Side-chain replacements in a minibinder against the RUN1 TIR domain

The target was the TIR domain of the Vitis rotundifolia disease resistance protein RUN1: ITYDVFLSFRGEDTRFNFTDHLYSALGRRGIRTFRDDKLRRGEAIAPELLKAIEESRSSVIVFSENYARSRWCLDELVKIMECHKDKKDPGHAVFPIFYHVDPSHVRKQEGSFGEAFAGYGENLKDKIPRWRTALTEAANLSGWPLQDGYESNQIKEITDSIFRRL

The starting binder was a 64-residue helical design: QEEYMRIARRVFKEASRALRRRRARRYAEGGLAGLAEIEDAFEAEMQELFGRVEREARRRLRQQ

Structure prediction before any mutation:
């Protein structure tokens, strides 16, 4: 196990705000966190990214407005949910955060999460059912809907909860 | 660290404005075909932008 947490996020939405602060807070608690916003090129997820997920005790998923517009985020999510469902001991824990998005929109692929799929063409059509399933499964897990309130308090609550479970 | 993050967030807002406008125009102009390629291109540009934002934020922090 190389990491305690793998962060899945859409860099456009959160790289220099929520995710930056969460990464820093996790680090201050000694939680080894993978944050790599550089591994997205070409037609397939880099093998290094898949290995990082497998070598993590858990994943934190920051669902945000443009998350589903990145096929790379969706491919990450599928891998994360596969690791979560594996019979390994300990299993891969998953912590969804709904950052200014309605959890029901993630679960049902509505709003921005529905609109994202309108743009995927024939060459990606075969992936859509697995992407939708992964979104629904992740949104059915216990997580943090963050619509209002003070982000610093929310980040502290999230990091404390993650620390206790790891 | 806190000052760096405040500067980086501001630099990112400033630097990403044109890219976000280009994406919005592409969505308004195009049909559904090819939108995934548009998102891939913008994601690649955004990743390059992250590096520039970090370098500029560090530069501004040193000038204080």
């Amino acid at each position: 196990i190389t990491y305690d947490v793998f962060l899945s996020f859409r860099g456009e939405d959160t790289r220099f705000n929520f995710t930056d602060h969460l990464y820093s807070a996790l680090g201050r608690r000694g939680i080894r966190t993978f944050r790599d916003d550089k591994l997205r090129r070409g037609e397939a997820i880099a093998p290094e990214l898949l290995k990082a997920i497998e070598e993590s005790r858990s994943s934190v998923i920051v669902f945000s407005e443009n998350y589903a517009r990145s096929r790379w985020c969706l491919d990450e999510l599928v891998k994360i949910m596969e690791c979560h469902k594996d019979k390994k001991d300990p299993g891969h824990a998953v912590f969804p955060i709904f950052y200014h998005v309605d959890p029901s929109h993630v679960r049902k692929q509505e709003g921005s999460f529905g609109e994202a799929f309108a743009g995927y063409g024939e060459n990606l059509k075969d992936k859509i059912p697995r992407w939708r399933t992964a979104l629904t499964e992740a949104a059915n897990l216990s997580g943090w809907p963050l619509q209002d309130g003070y982000e610093s308090n929310q980040i502290k609550e999230i990091t404390d909860s993650i620390f206790r479970r790891l | 660290q806190e000052e760096y993050m405040r500067i980086a967030r501001r630099v990112f807002k400033e630097a990403s404005r044109a890219l976000r406008r280009r994406r919005a125009r592409r969505y308004a102009e195009g049909g559904l075909a090819g939108l995934a390629e548009i998102e891939d291109a913008f994601e690649a540009e955004m990743q390059e932008l992250f590096g520039r934002v970090e370098r500029e934020a560090r530069r501004r922090l040193r000038q204080q």

The site ran from target Phe16 and Glu12, past the basic Arg10, Arg69 and Arg71, to a patch around Tyr120. Three-letter names denote target residues unless assigned to the binder, and all replacements were in the binder. All structures and effects on binding came from computational prediction, not laboratory measurement.

1. In the first helix, arginine 9 was changed to glutamine and arginine 20 to lysine. The former had touched Asn17, and the latter had paired with Glu12. The replacements were predicted to leave the complex about as stable, and the parent sequence, the best design so far, was retained. Lysine still touched Glu12 without the salt bridge or backbone hydrogen bond, suggesting that neither was essential.

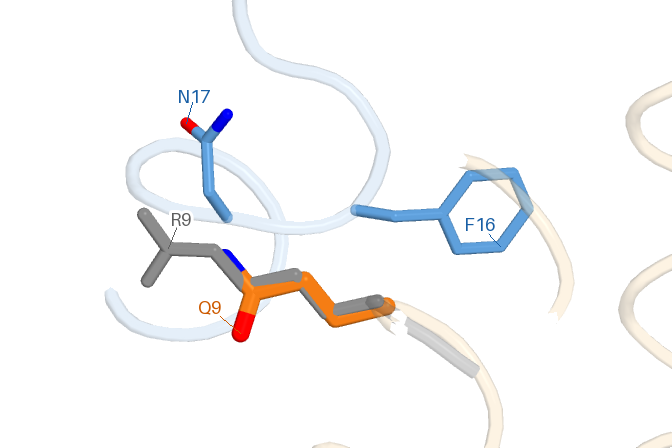
Arginine 9 to glutamine, with the old side chain gray, the new one orange, and target Phe16 and Asn17 blue. Here and below, any dashes link polar atoms that lie close in one sampled model; some don't hold up in repeat predictions, and the text doesn't count them.

2. Tyrosine 27 was changed to histidine, phenylalanine 50 to leucine and glutamate 54 to tyrosine. Position 27 had hydrogen-bonded to Arg69, while the others, in the second helix, had engaged Arg15 and Phe16. The design was predicted to end up binding worse. It could not be placed reliably, leaving the cause unresolved.

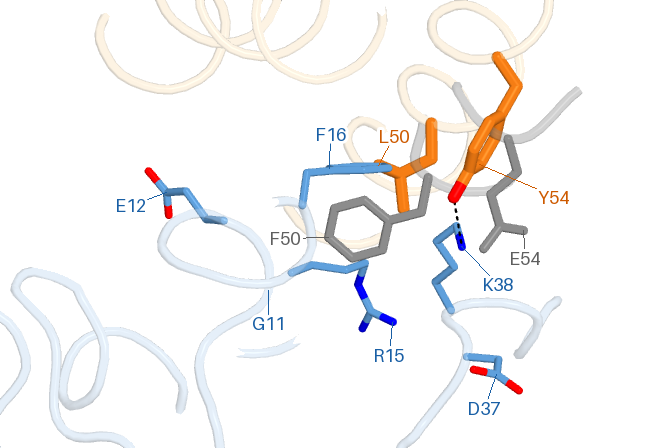
Phenylalanine 50 to leucine and glutamate 54 to tyrosine, with target Arg15, Phe16 and Asp37.

3. Aspartate 40, which paired with Arg71, was changed to glutamine, and methionine 46, which lay against Glu12, to threonine. The variant showed a large loss of predicted affinity and no dependable binding geometry. Lost charge pairing or reduced packing along the second helix may have contributed.

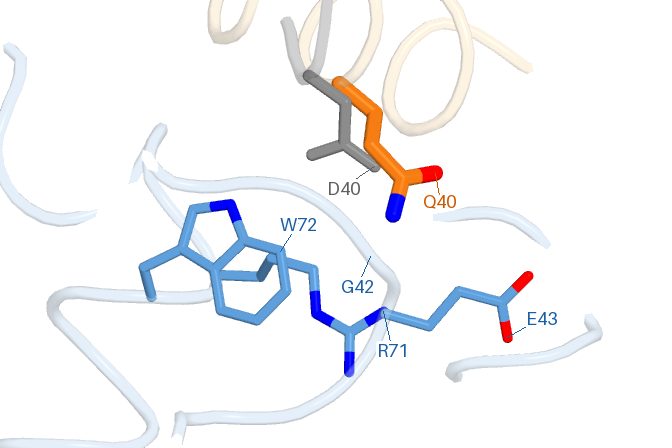
Aspartate 40 to glutamine, with target Arg71 and Trp72.

4. Leucine 32, in the loop beside Ala118, was changed to isoleucine, glutamate 39 to alanine and alanine 44 to lysine. The glutamate had paired with Arg10, and position 44 had grazed Arg41. These replacements destabilized the modelled complex, whose arrangement became uncertain. Removing an acid and adding a base plausibly suited this arginine-rich surface poorly.

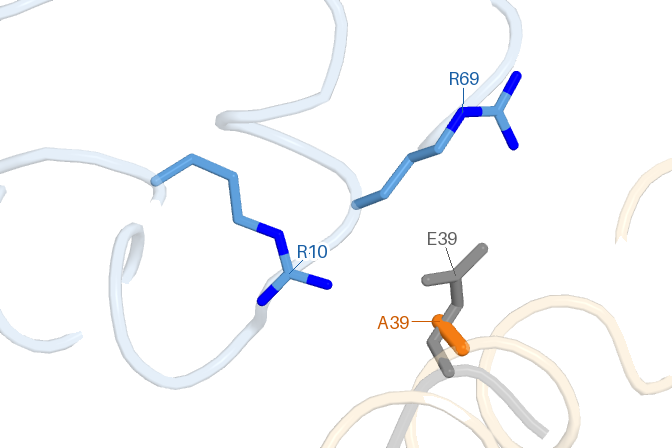
Glutamate 39 to alanine, with target Arg10 and Arg69.

5. In the second helix, alanine 36 was changed to phenylalanine, glutamate 43 to glutamine and methionine 46 to phenylalanine. Their respective partners had included Tyr120, Arg10 and Glu12. Predicted binding ended up better, and this became the parent sequence. Binder Phe36 reached Arg71, Tyr120 and Leu124, while glutamine hydrogen-bonded to Arg10 and Ser70. Added nonpolar burial may have helped, although no replacement was isolated.

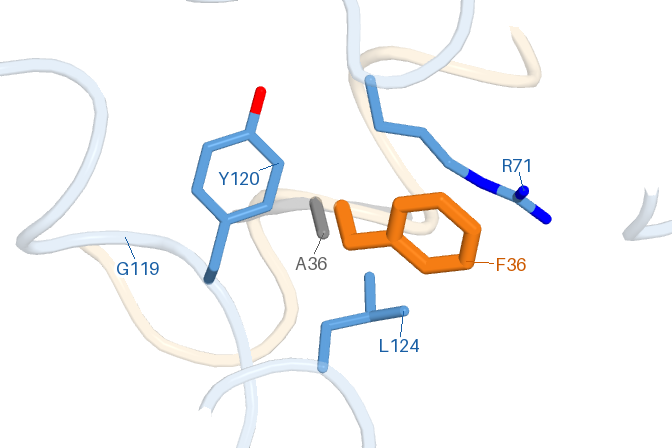
Alanine 36 to phenylalanine, with target Arg71, Tyr120 and Leu124.

6. Leucine 32, now only brushing Ala118 and Gly119, was changed to tyrosine, and phenylalanine 46, against Glu12, to leucine. The variant lost predicted affinity. Tyrosine made little contact and leucine still met Glu12, so the local contacts offered no clear explanation.

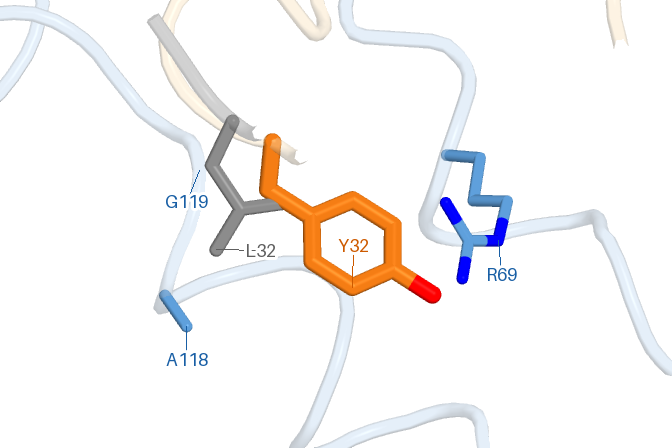
Leucine 32 to tyrosine, with target Arg69, Ala118 and Gly119.

7. Arginine 23 and phenylalanine 46 were each changed to histidine. Both had contacted Glu12, the arginine through a salt bridge. The outcome was a strongly destabilized complex in the prediction, with no trustworthy placement. Histidine, being mostly neutral, probably could not preserve that charge pair.

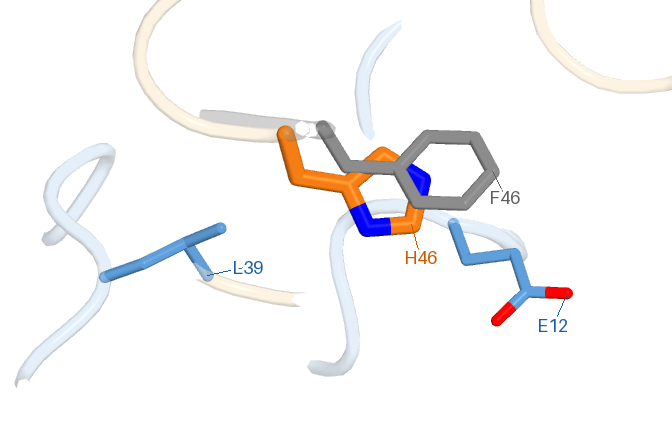
Phenylalanine 46 to histidine, with target Glu12 and Leu39.

8. Phenylalanine 12 and the lightly engaged leucine 32 were changed to methionine, and glutamate 54 to phenylalanine. Positions 12 and 54 had rested on Phe16, the latter also pairing with Arg15. Modelled binding ended up far worse. Contact with Phe16 survived, but the Arg15 salt bridge and hydrogen bonds from binder Gln43 and Gln47 disappeared, possibly explaining the decline.

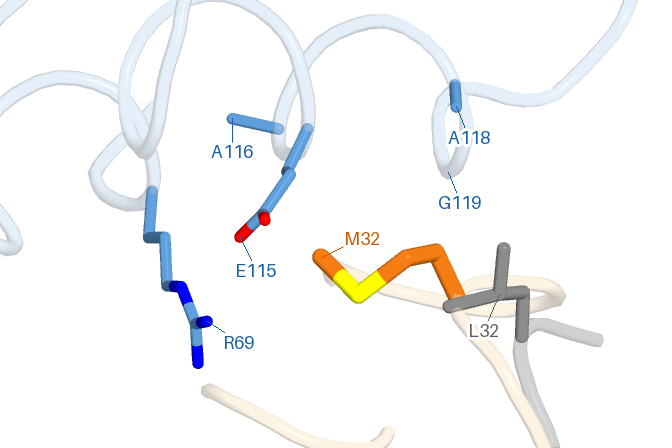
Leucine 32 to methionine, with target Arg69, Glu115, Ala118 and Gly119.

9. Glutamate 39, paired with Arg10 and Arg69, was changed to aspartate, and phenylalanine 50, covering Gly11, Glu12, Arg15 and Phe16, to leucine. Predicted affinity fell sharply, and no reliable complex emerged. Charge and hydrophobic character were conserved, so reach or shape probably mattered.

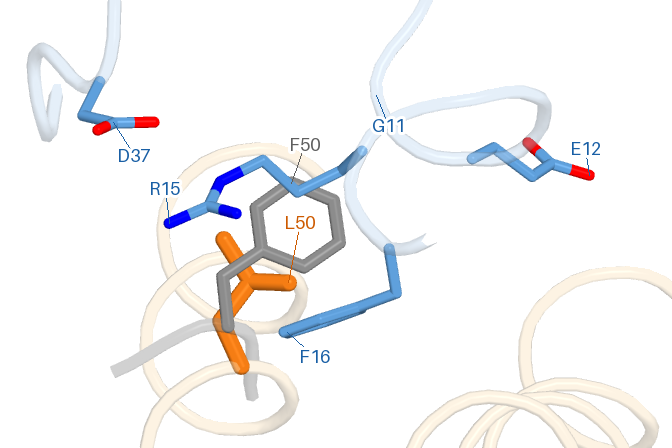
Phenylalanine 50 to leucine, with target Gly11, Arg15 and Phe16.

10. Arginine 9, against Asn17, was changed to glutamate, and phenylalanine 12, against Phe16, to tyrosine. The pair stabilized the predicted complex and was carried forward. Glutamate touched Phe16 and Asn17, while tyrosine kept the ring contact and hydrogen-bonded to the Glu12 backbone. Adding a polar anchor without sacrificing packing was a plausible benefit.

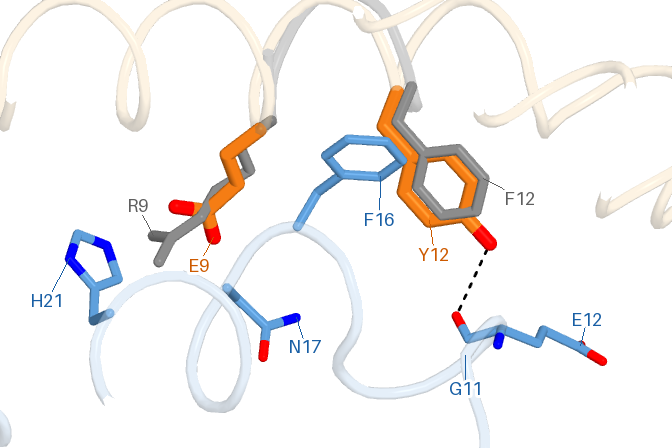
Phenylalanine 12 to tyrosine and arginine 9 to glutamate, with target Glu12, Phe16 and Asn17.

11. Alanine 8, against Phe16, was changed to valine, and tyrosine 27, now grazing Arg69, to phenylalanine. The design was expected to bind far worse. Both positions kept their contacts, but binder Tyr12 and Arg20 lost packing against Glu12. The branched valine may have disturbed the seating of the first helix.

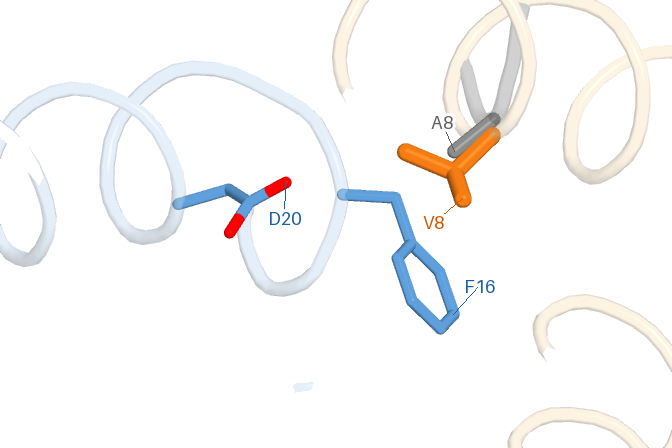
Alanine 8 to valine, with target Phe16 and Asp20.

12. Tyrosine 27, at the edge of Arg69, was changed to arginine, and phenylalanine 46, beside Glu12, to leucine. Predicted affinity was near parity, and the parent sequence stood. Arginine approached the like-charged Arg69, but leucine retained Glu12 and binder Phe42 joined it, perhaps compensating for the smaller side chain.

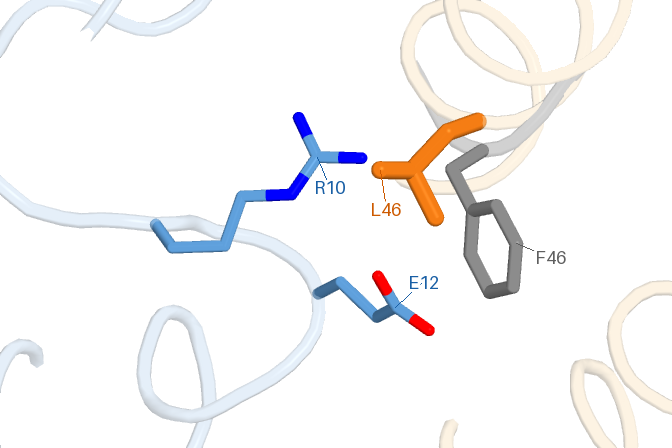
Phenylalanine 46 to leucine, with target Arg10 and Glu12.

13. Glutamate 9 was returned to arginine, phenylalanine 36 to alanine and phenylalanine 46 to methionine. They had contacted Phe16 and Asn17, the Tyr120 patch, and Glu12, respectively. The reversions destabilized the computed complex. Alanine offered only a backbone hydrogen bond to Gly119 and the others made marginal contact, consistent with a cost from thinner packing.

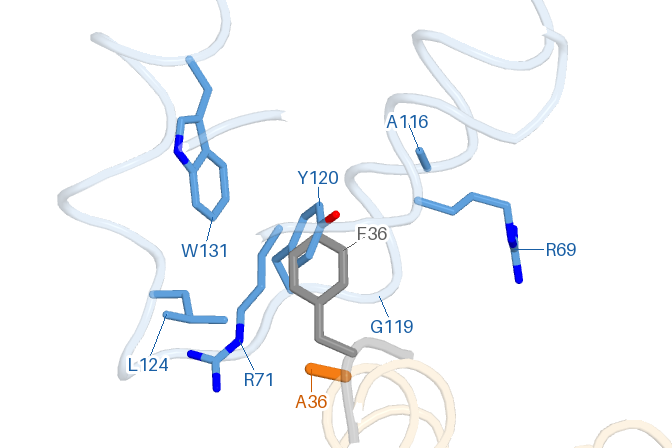
Phenylalanine 36 to alanine, with target Gly119, Tyr120, Leu124 and Trp131.

14. Alanine 8 and glutamate 9, both against Phe16, were changed to aspartate, and leucine 35, against Ala116 and Gly119, to phenylalanine. Predicted binding ended up much worse, without a credible placement. Aspartate favors helices poorly and is costly to bury beside a ring, which may have contributed.

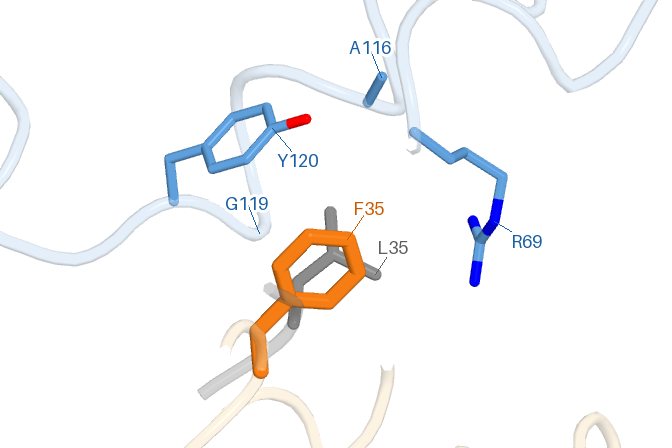
Leucine 35 to phenylalanine, with target Ala116, Gly119 and Tyr120.

15. Phenylalanine 36, on the Tyr120 patch, was changed to asparagine, and glutamate 54, paired with Arg15, to tyrosine. The variant suffered a large predicted affinity loss. Asparagine kept Tyr120 and Leu124 but lost Arg69, Arg71 and Trp131, while tyrosine hydrogen-bonded to Arg15. New hydrogen bonds apparently did not repay the lost packing and charge pairing.

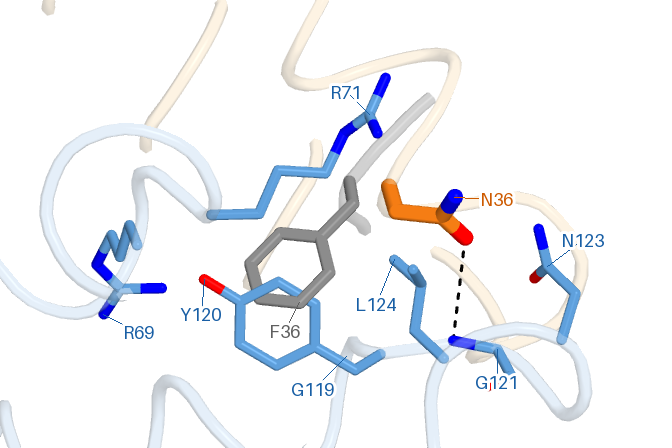
Phenylalanine 36 to asparagine, with target Arg71, Tyr120, Gly121 and Leu124.

16. Leucine 35, against Ala116 and Gly119, was changed to phenylalanine, and glutamine 43, against Trp72, to glutamate. The replacements stabilized the modelled complex and entered the parent sequence. The ring additionally reached Arg69 and Tyr120, while glutamate paired with Arg10 and Arg40 and hydrogen-bonded to Ser70. Either broader packing or better charge matching could have been responsible.

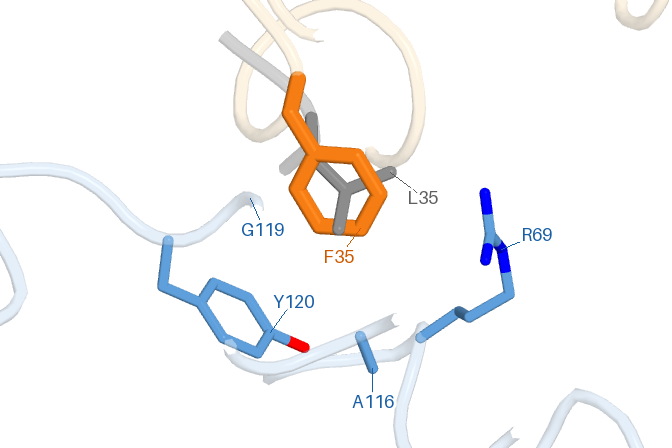
Leucine 35 to phenylalanine, with target Arg69, Ala116 and Tyr120.

17. Phenylalanine 35, spanning Arg69 and the Tyr120 patch, was changed to serine, and glutamine 47, against Leu39, to leucine. The design was predicted to bind about as well as before and was not adopted. Serine hydrogen-bonded to the Gly119 backbone, and leucine met Asp37 and Arg40. Either these contacts compensated or the ring was dispensable.

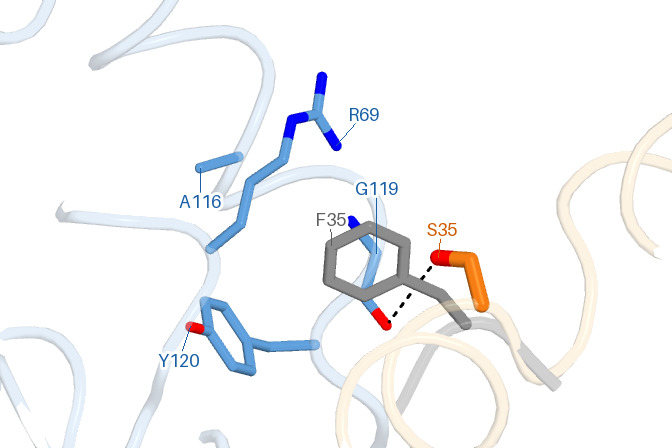
Phenylalanine 35 to serine, with target Arg69, Gly119 and Tyr120.

18. Phenylalanine 36, now touching Arg71 and Leu124, was changed to leucine, and glutamine 47, against Leu39, to lysine. The variant gained predicted affinity and became the parent sequence. Leucine kept both partners and recovered Tyr120, whereas lysine only skimmed Asp37 and Leu39. The smaller hydrophobic residue may have fitted better beside binder Phe35.

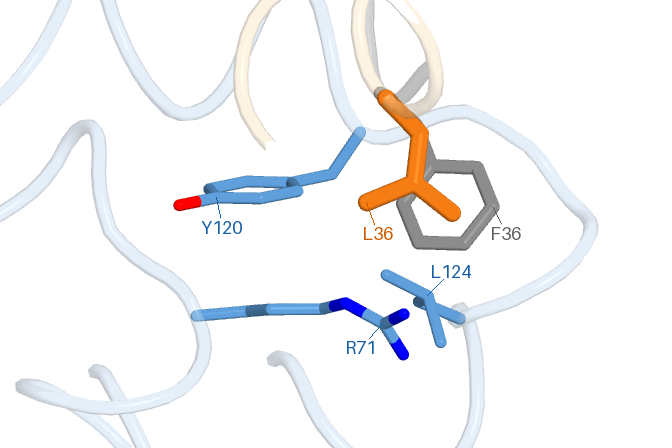
Phenylalanine 36 to leucine, with target Arg71, Tyr120 and Leu124.

19. Arginine 20 was changed to glycine and aspartate 40 to tyrosine. They had formed salt bridges with Glu12 and Arg71, respectively. The pair was predicted to destabilize the complex. Glycine made no persistent contact, while tyrosine lay against Trp72 and hydrogen-bonded to Arg71. Lost charge pairs and a more flexible helix were possible causes.

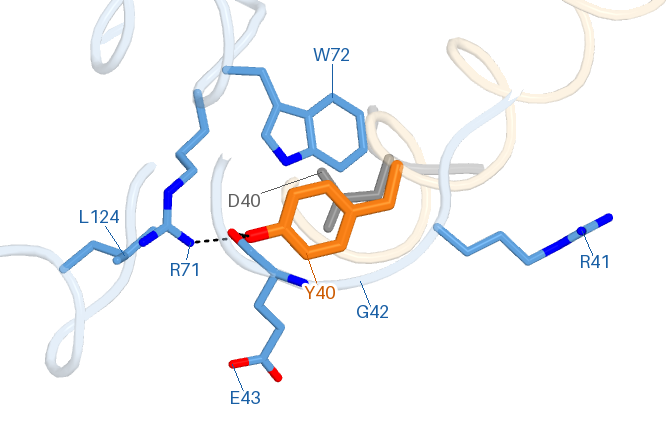
Aspartate 40 to tyrosine, with target Glu43, Arg71 and Trp72.

The best design came from trial 18 and was predicted to bind far better than the starting binder: QEEYMRIAERVYKEASRALRRRRARRYAEGGLAGFLEIEDAFEAEFKELFGRVEREARRRLRQQ

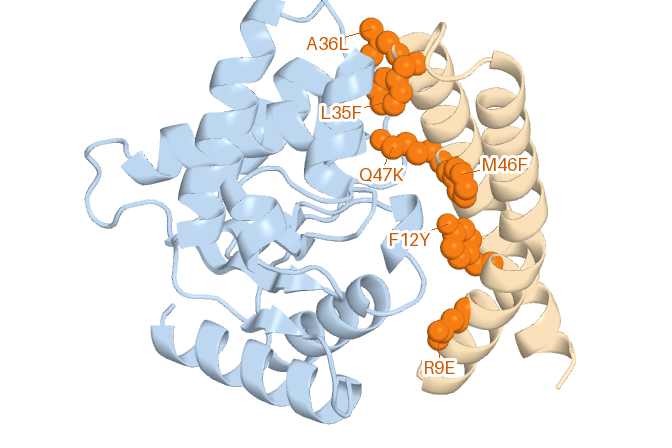
The final complex, with the target pale blue, the binder pale orange and side chains differing from the start as orange spheres.

This binder carried the replacements Glu9, Tyr12, Phe35, Leu36, Phe46 and Lys47. Because replacements were always combined, preferences at individual positions remained inferences. Around target Phe16 and Glu12, the predictions favored a small residue at binder position 8, glutamate at 9 together with tyrosine at 12, arginine at 23 and phenylalanine at 50. At the Tyr120 patch they favored a substantial hydrophobic residue at 36, with leucine preferred alongside phenylalanine at 35 and lysine at 47.

Facing the target arginines, the predictions favored acids at binder positions 39, 40 and 54, and probably 43, where glutamine was also tolerated. Position 35 allowed some variety, and 46 accepted phenylalanine or leucine. They disfavored combinations that enlarged position 8, put leucine at 50, made 36 small or polar, shortened the acid at 39, or removed the charge at 39, 40 or 54.